The starting design is a 69-residue minibinder with two helices, modelled against a CBS domain-containing protein from Nitrospirota. Every structure and outcome here is computed, and none has been measured.

Target sequence: MMPSLLRDYQVRHLHLSPLVTVHEDQPIRDVIAQMQTYRIGCVLVCAQDRLTGIVTEMDVLRKVESGGDSVEDPVSSIMTRNPVCIAQDASIWEAAEKMNEGGFRHLPVVDAQGAPQGYISIRSLVIYLADQFPDTIYTLPPDPHRFPSTPEGP

Starting binder sequence: DDDDDDDESSDEGLSEEEKEEKREARSLRKSIRRRRRRVRRLLDRILSNPGKYSPETLKFVYMLKPHFA

Predicted starting complex, target first:
């Protein structure tokens, strides 16, 4: 019985993105500022100390592209409510399954009480995979930052 | 890196604030597209040499790949 690098490796052992939250009533502008400050592609949304939503770079992008000045709108207007979460002791295989089944690129990570600990992204899984096969990385064109863990600015 | 030519022709009639929002959105879209393309190249390279990897690894890659199409 040999351990599986993919089926036995727990989400808690990945480098989780920082836990950054905003309240549902905060303007989208605050989400953008948090994404820039912490170099993250996803912000968790809470109300009354409970996780209520998730907002991604793509959600923000869609809002801006729809026209009008909407960054003053509350984050609740663009967030995905009641996001699918993953337990911190779940395997990265289970995370990939949830992302694949639901079409999600980000999952909030929660403890046994449901309290948010951060999030993982599909990029987190790719970084882990690439680290297991460094030959694949080194055969790519020169690009020392080809899999950043946070969004790149302009 | 990538050529990131902007959509200059769509600024007609916009306020300075609207122009700035458009540039920011364009920059964000380019960044997302670049990151996805780099990942797709890696995943495709793994799949083009399947004998190098375990069946479990290949199945994992197949779960990730649709997110980068």
């Amino acid at each position: 019985m040999m351990p599986s690098l993919l089926r036995d490796y727990q989400v808690r052992h990945l480098h989780l993105s920082p836990l950054v939250t905003v309240h549902e009533d905060q303007p989208i502008r605050d989400v953008i500022a948090q994404m820039q400050t912490y170099r993250i592609g996803c912000v968790l949304v809470c109300a009354q100390d409970r996780l209520t939503g998730i907002v991604t770079e793509m959600d923000v992008l869609r809002k801006v592209e729809s026209g009008g000045d909407s960054v003053e709108d509350p984050v609740s207007s663009i967030m995905t409510r009641n996001p699918v979460c993953i337990a911190q002791d779940a395997s990265i295989w289970e995370a990939a399954e949830k992302m694949n089944e639901g079409g999600f690129r980000h999952l909030p990570v929660v403890d046994a009480q449901g309290a948010p600990q951060g999030y993982i992204s599909i990029r987190s899984l790719v970084i882990y995979l690439a680290d297991q096969f460094p030959d694949t990385i080194y055969t790519l064109p020169p690009d020392p930052h080809r899999f950043p863990s946070t969004p790149e600015g302009p | 890196d990538d050529d990131d030519d902007d959509d200059e022709s769509s600024d007609e009639g916009l306020s300075e604030e609207e122009k700035e929002e458009k540039r920011e959105a364009r920059s964000l879209r380019k960044s997302i597209r670049r990151r996805r393309r780099r990942v797709r190249r890696l995943l495709d390279r793994i799949l083009s040499n399947p004998g190098k990897y375990s069946p479990e690894t290949l199945k994992f890659v197949y779960m990730l790949k649709p997110h980068f199409a």

Along the binder's first helix, Arg29 and Arg35 form salt bridges with the target's Glu65 and Glu57, while Val39 and Leu42 make nonpolar contacts. The second helix sets Phe60 into a hydrophobic target patch that includes Trp93, Leu125 and Leu129, and the tail rests on the target's Ile122. Each candidate is compared with the parent, the best design up to that point.

Is Leu28→Ala/Glu56→Ser/Met63→Gln a neutral change for predicted binding? No, it is strongly detrimental. The candidate has no reliable pose, so its contacts are unknown. In the parent, Leu28 touches the target's Glu57, Glu56 pairs with its Arg7, and Met63 lies across its Trp93 and Ala96. Disturbing them together may remove too much support.

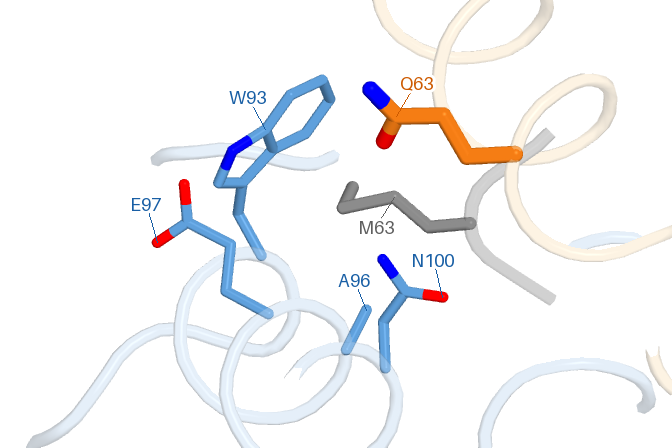
Met63→Gln laid onto the parent's pose beside target Trp93, Ala96, Glu97 and Asn100, with the old side chain gray, the new one orange and the target blue. Dashes in these pictures mark polar contacts in a single prediction; a bond that most other predictions lack is treated as absent in the text.

What impact does Glu17→Ala have on predicted binding strength? Essentially none. Neither side chain at this first-helix position keeps a contact with the target, so the charge appears dispensable.

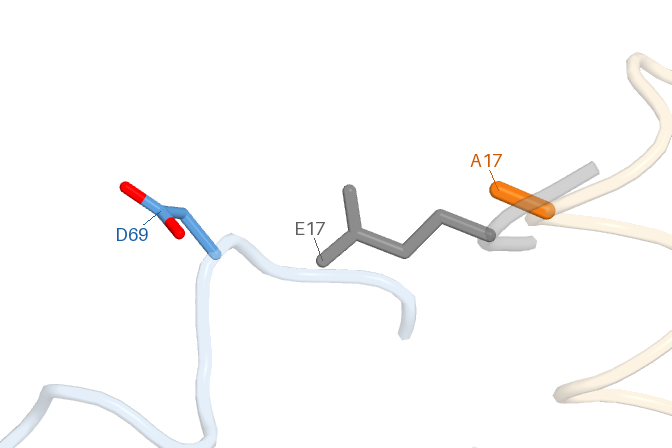
Glu17→Ala, with target Asp69.

Following Thr57→Phe, how does the binder compare with the parent? It is predicted to bind worse. The new ring on the second helix keeps the contact with target Phe133 and adds Leu129, but the binder's Tyr53 loses its hold on target Phe133 and Thr136. The extra bulk may displace a useful neighbour.

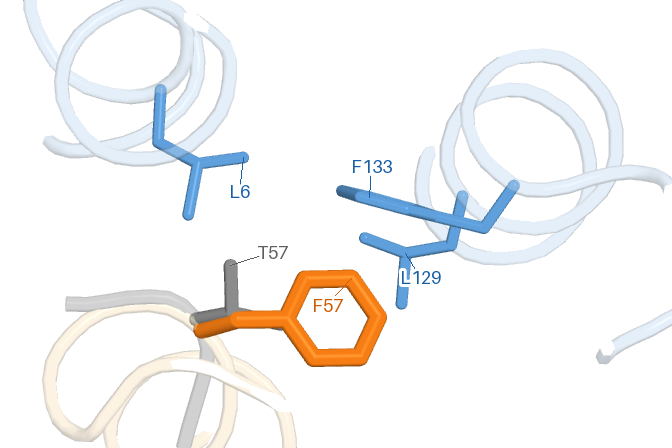
Thr57→Phe, with target Leu6, Leu129 and Phe133.

What is the net effect of Glu21→Ser/Leu28→Val/Tyr53→His? A loss in predicted binding. Position 21 stays peripheral, and Val28 adds a contact with target Leu61. In the loop between the helices, His53 still meets target Phe133 but lacks the tyrosine's hydrogen bond to Thr136. The pose also moves, and no mutation can be blamed individually.

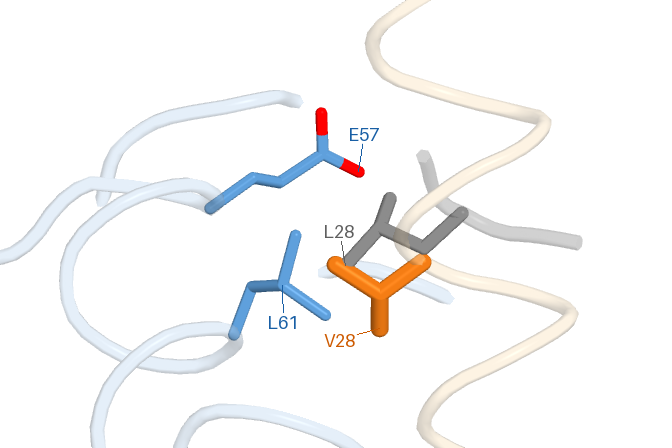
Leu28→Val, with target Glu57 and Leu61.

Does His67→Phe enhance predicted affinity, reduce it or leave it alone? It enhances it. In the binder's tail, histidine touches the target's Met99, Gly103 and Ile122 and forms a backbone hydrogen bond with Arg105. Phenylalanine keeps all this and also nestles against target Asn100, Phe104 and Arg105. A larger, nonpolar ring probably fills this pocket better. The candidate becomes the parent.

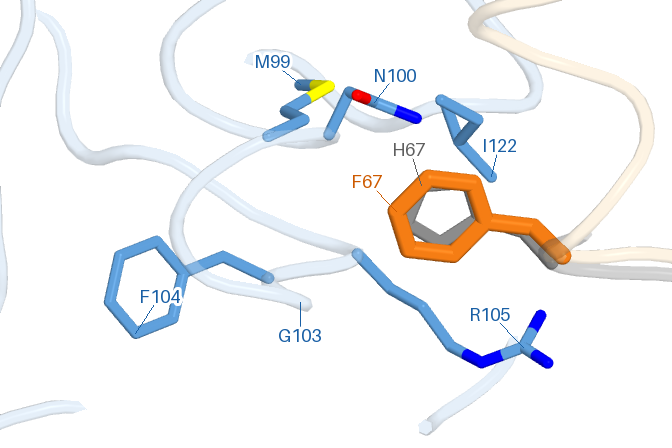
His67→Phe, with target Met99, Asn100, Gly103, Phe104, Arg105 and Ile122.

Is Arg45→Lys neutral for predicted binding? Yes. Late in the first helix, both residues merely graze the target's Thr136 and Thr139, and the positive charge is preserved. The parent stays.

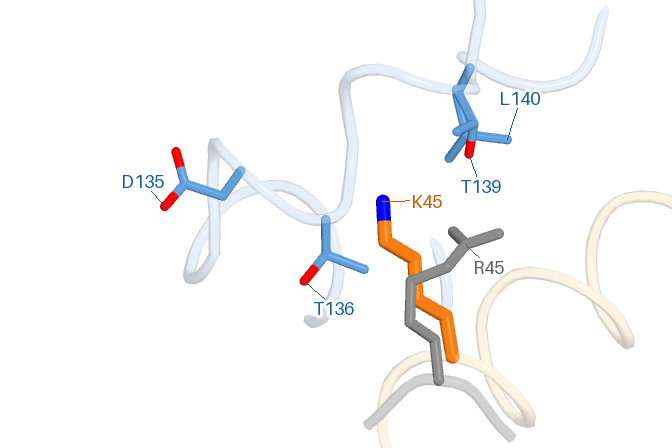
Arg45→Lys, with target Asp135, Thr136, Thr139 and Leu140.

How does Asn49→Gln affect predicted binding strength? It stays about the same. Neither amide holds on to the target from this position in the connecting loop.

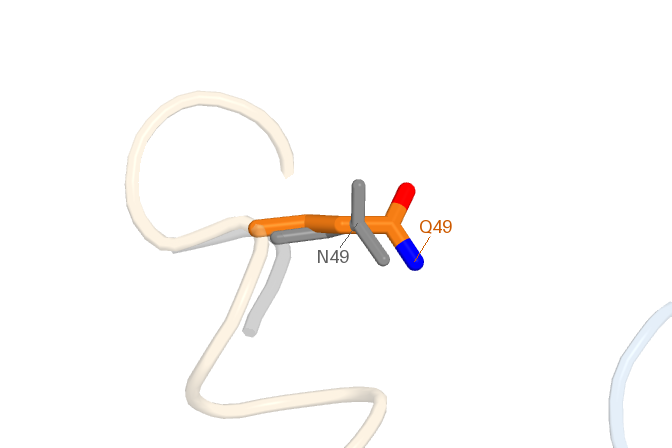
Asn49→Gln, with no target residue close enough to be drawn.

With Arg36→Tyr/Arg41→Val/Glu56→Val, how does the candidate compare with the parent? It is predicted to bind worse. Tyr36 escapes a like-charge encounter with target Arg105 and meets Ile122 and Arg123, but gives up a salt bridge to Glu152. Val56 keeps target Trp93 while losing the salt bridge to Arg7. Position 41 has no lasting contact either way. The lost charge pairs may outweigh the new packing.

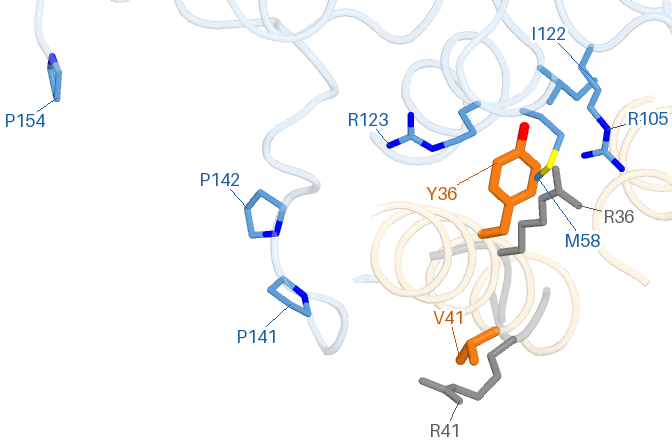
Arg36→Tyr/Arg41→Val, with target residues including Arg105, Ile122 and Arg123.

What is the net result of Arg29→His/Arg36→Ser/Arg45→Trp? Predicted binding falls. His29 rests on target Leu61 without arginine's salt bridge to Glu65, and Ser36 loses the bridge to target Glu152. Trp45 leans on target Thr136, apparently too little to compensate, although the separate effects are unknown.

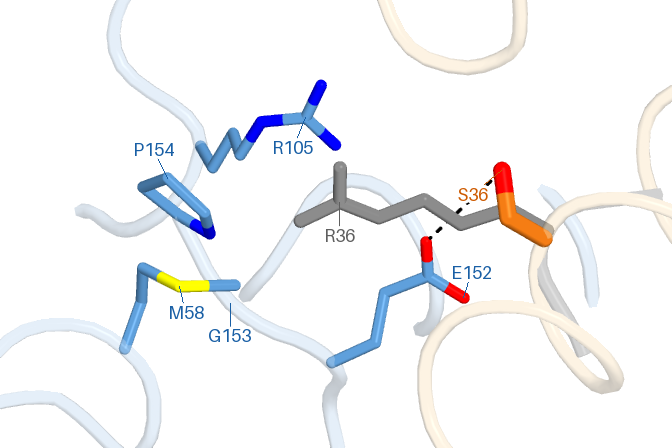
Arg36→Ser, with target residues including Met58, Arg105 and Glu152.

Is Leu43→Val expected to raise affinity, lower it or make no difference? It lowers it sharply. Leucine only brushes target Leu129, whereas valine contacts Val126, so the local contacts do not explain the loss. The binder repositions, however, with Glu56 and Thr57 losing their packing on target Arg7 and Phe133. Leucine's shape may help hold the helices in place.

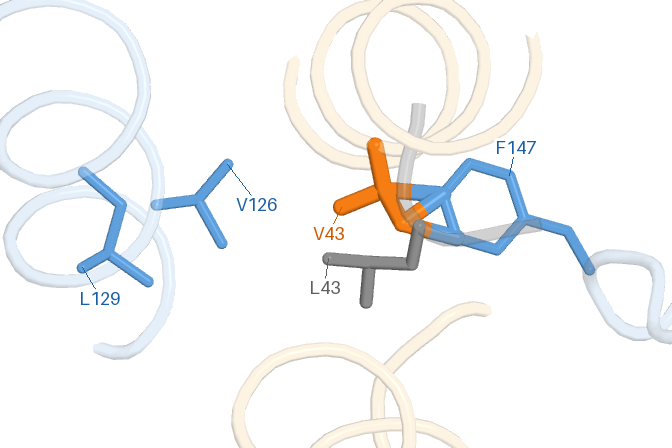
Leu43→Val, with target Val126, Leu129 and Phe147.

Does Glu17→Gln/Val39→Ser/Leu42→Ile leave predicted binding unchanged? No, it is beneficial. Gln17 stays clear of the target, and Ser39 retains valine's contact with target Val126. Where Leu42 only skims target Val126 and Ala130, Ile42 sits against both and reaches Ile137 and Leu140. That hydrophobic fit is a plausible cause, though it is not tested alone. This candidate becomes the parent, carrying Phe67 with it.

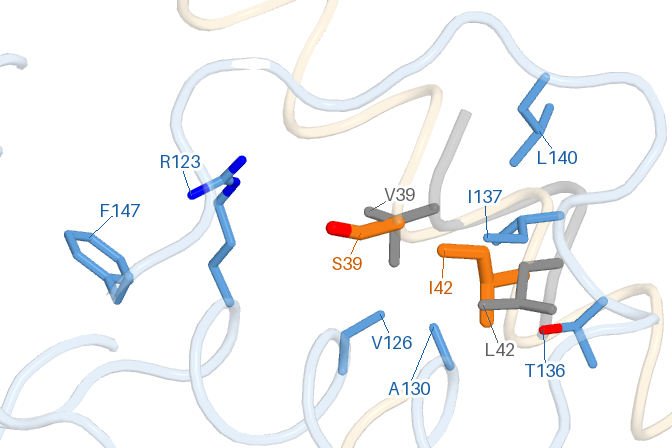
Leu42→Ile/Val39→Ser, with target residues including Val126, Ala130, Ile137 and Leu140.

What does Thr57→Trp/Leu64→Trp/Phe67→Leu do to predicted binding strength? It decreases it greatly. Trp57 trades target Phe133 for Leu6 and Leu129, and Trp64 in the tail spreads beyond target Leu125 to Ala96, Ile122 and Val126. Leu67 lets go of much of the pocket, including target Met99 and Phe104. The pose changes, suggesting misplaced bulk, an underfilled pocket or both.

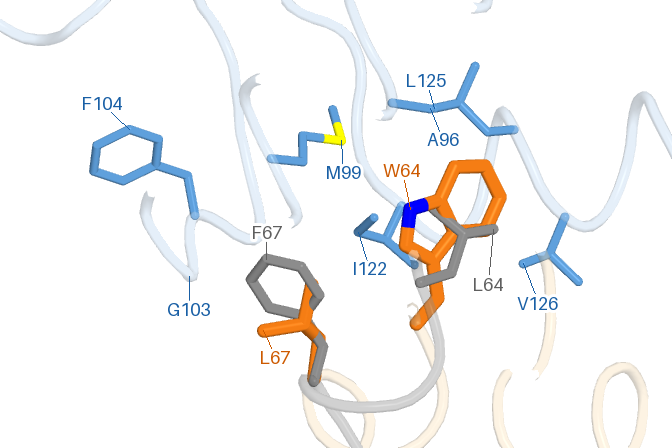
Phe67→Leu/Leu64→Trp, with target residues including Ala96, Met99, Phe104, Ile122 and Leu125.

After Arg29→Glu/Arg38→Lys/Leu43→Arg, how does the binder stand against the parent? It is predicted to bind far worse. Glu29 faces target Glu65 with a like charge in place of a salt bridge. Lys38 loses arginine's hydrogen bond to the backbone of target Pro141 and approaches the positive Arg123. Arg43 abandons target Val126. Any of these could contribute.

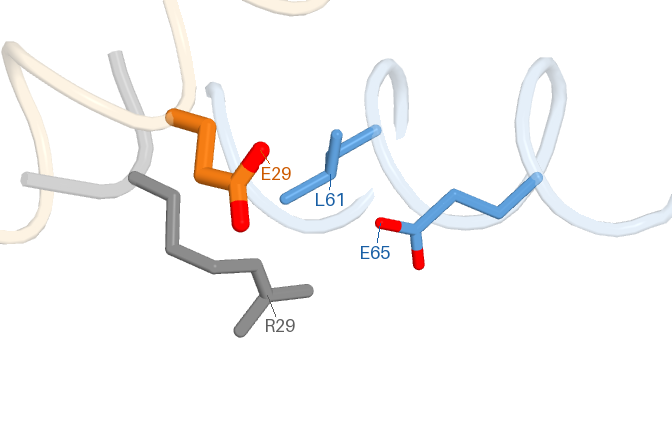
Arg29→Glu, with target Leu61 and Glu65.

What net effect is predicted for Ser31→Lys? None to speak of. Serine has no stable contact from this first-helix site, and lysine only grazes target Glu57 without forming a salt bridge.

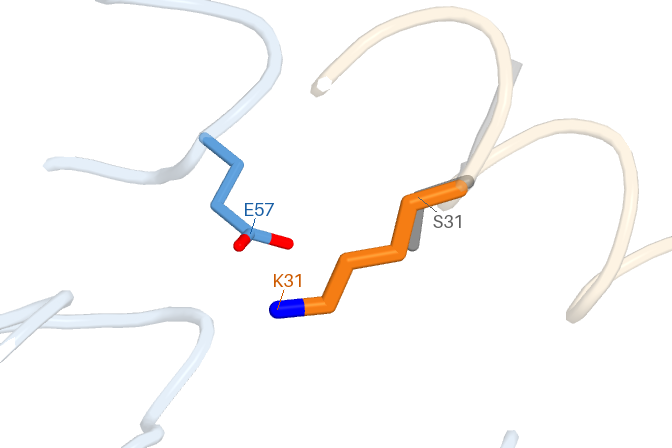
Ser31→Lys, with target Glu57.

In the model, is Thr57→Val affinity-enhancing, affinity-reducing or neutral? Neutral, so the parent stays. Valine has nearly threonine's shape and likewise rests on target Phe133. Together with the phenylalanine result, this suggests that size matters more here than the hydroxyl does.

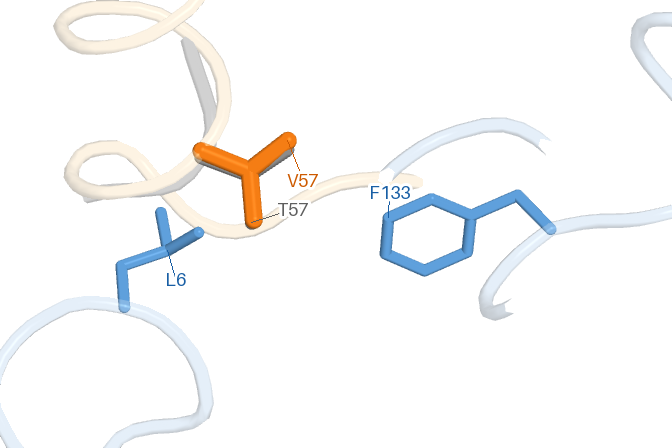
Thr57→Val, with target Leu6 and Phe133.

Is Arg35→Asn/Leu43→Phe/Leu64→Phe neutral for predicted binding? No, it is highly detrimental. Asn35 loses the salt bridge to target Glu57, while Phe43 still touches target Val126. Phe64 leaves target Leu125 for Ala96, Met99, Asn100 and Ile122, and the binder settles differently. The lost charge and the larger rings are all possible causes.

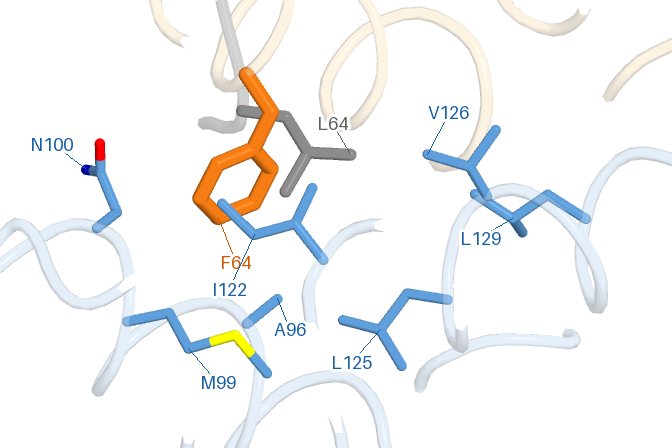
Leu64→Phe, with target residues including Ala96, Met99, Asn100, Ile122 and Leu125.

How does predicted binding strength respond to Arg35→Gly/Arg38→Tyr/Ile42→Trp? It decreases. Gly35 cannot pair with target Glu57 and may loosen the helix, and Tyr38 loses target Leu140 and Pro141. Trp42 lies toward target Leu129, Phe133 and Thr136, leaving the Val126, Ile137 and Leu140 that isoleucine touches. Their shares of the loss cannot be separated.

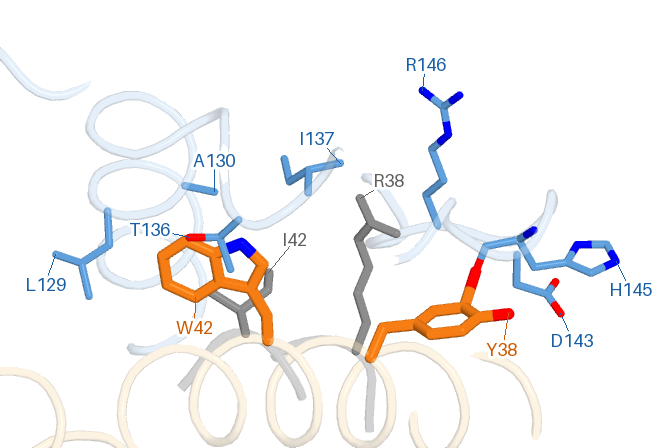
Ile42→Trp/Arg38→Tyr, with target residues including Leu129, Ala130, Thr136 and Ile137.

With Ser31→Lys/Ser39→Glu/Arg45→Lys, how does the candidate compare with the parent? It is predicted to bind comparably. Lys31 makes no lasting contact, and Lys45 preserves arginine's hydrogen bond to target Thr139. Glu39 gains salt bridges to target Arg105 and Arg123, yet brings no evident advantage, perhaps because packing nearby is lost, including that of Ile42 on target Ile137. The parent stays.

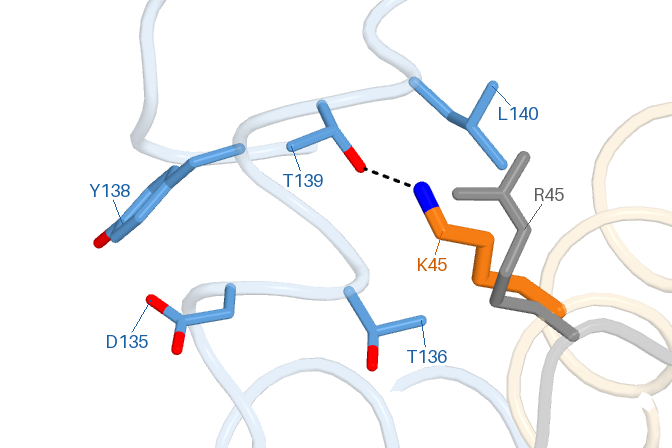
Arg45→Lys, with target Asp135, Thr136, Tyr138, Thr139 and Leu140.

The best design overall carries His67→Phe and Glu17→Gln/Val39→Ser/Leu42→Ile. It is predicted to bind far better than the starting design, with a confidently modelled interface.

Final binder sequence: DDDDDDDESSDEGLSEQEKEEKREARSLRKSIRRRRRRSRRILDRILSNPGKYSPETLKFVYMLKPFFA

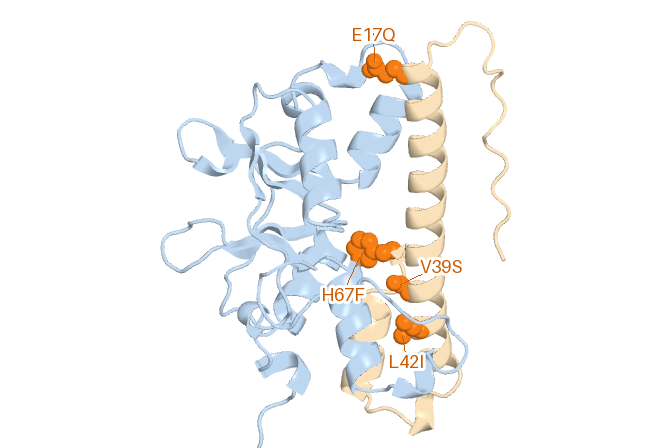
The whole final complex, with the target pale blue, the binder pale orange and the side chains that differ from the start as orange spheres.

For this target, the predictions favor hydrophobic side chains that fit closely. The clearest case is phenylalanine at binder position 67, in the pocket around target Met99, Phe104 and Ile122. Isoleucine at 42 appears to suit the surface from target Val126 to Leu140. Leucine is worth keeping at 43, and a compact threonine or valine at 57. The binder's Phe60, never varied, and Met63 cover the patch around target Trp93.

Around that core, the predictions favor keeping the binder's Arg29, Arg35 and Glu56 opposite the target's Glu65, Glu57 and Arg7, and its Arg38 by target Pro141, although this evidence comes from combined mutations. Binder positions 17, 31, 39 and 49 appear tolerant, and 45 accepts lysine. Avoid shortening Leu43 or putting a large ring at 57, and be wary of aromatics at 42, 43 or 64 and of an acid facing target Glu65.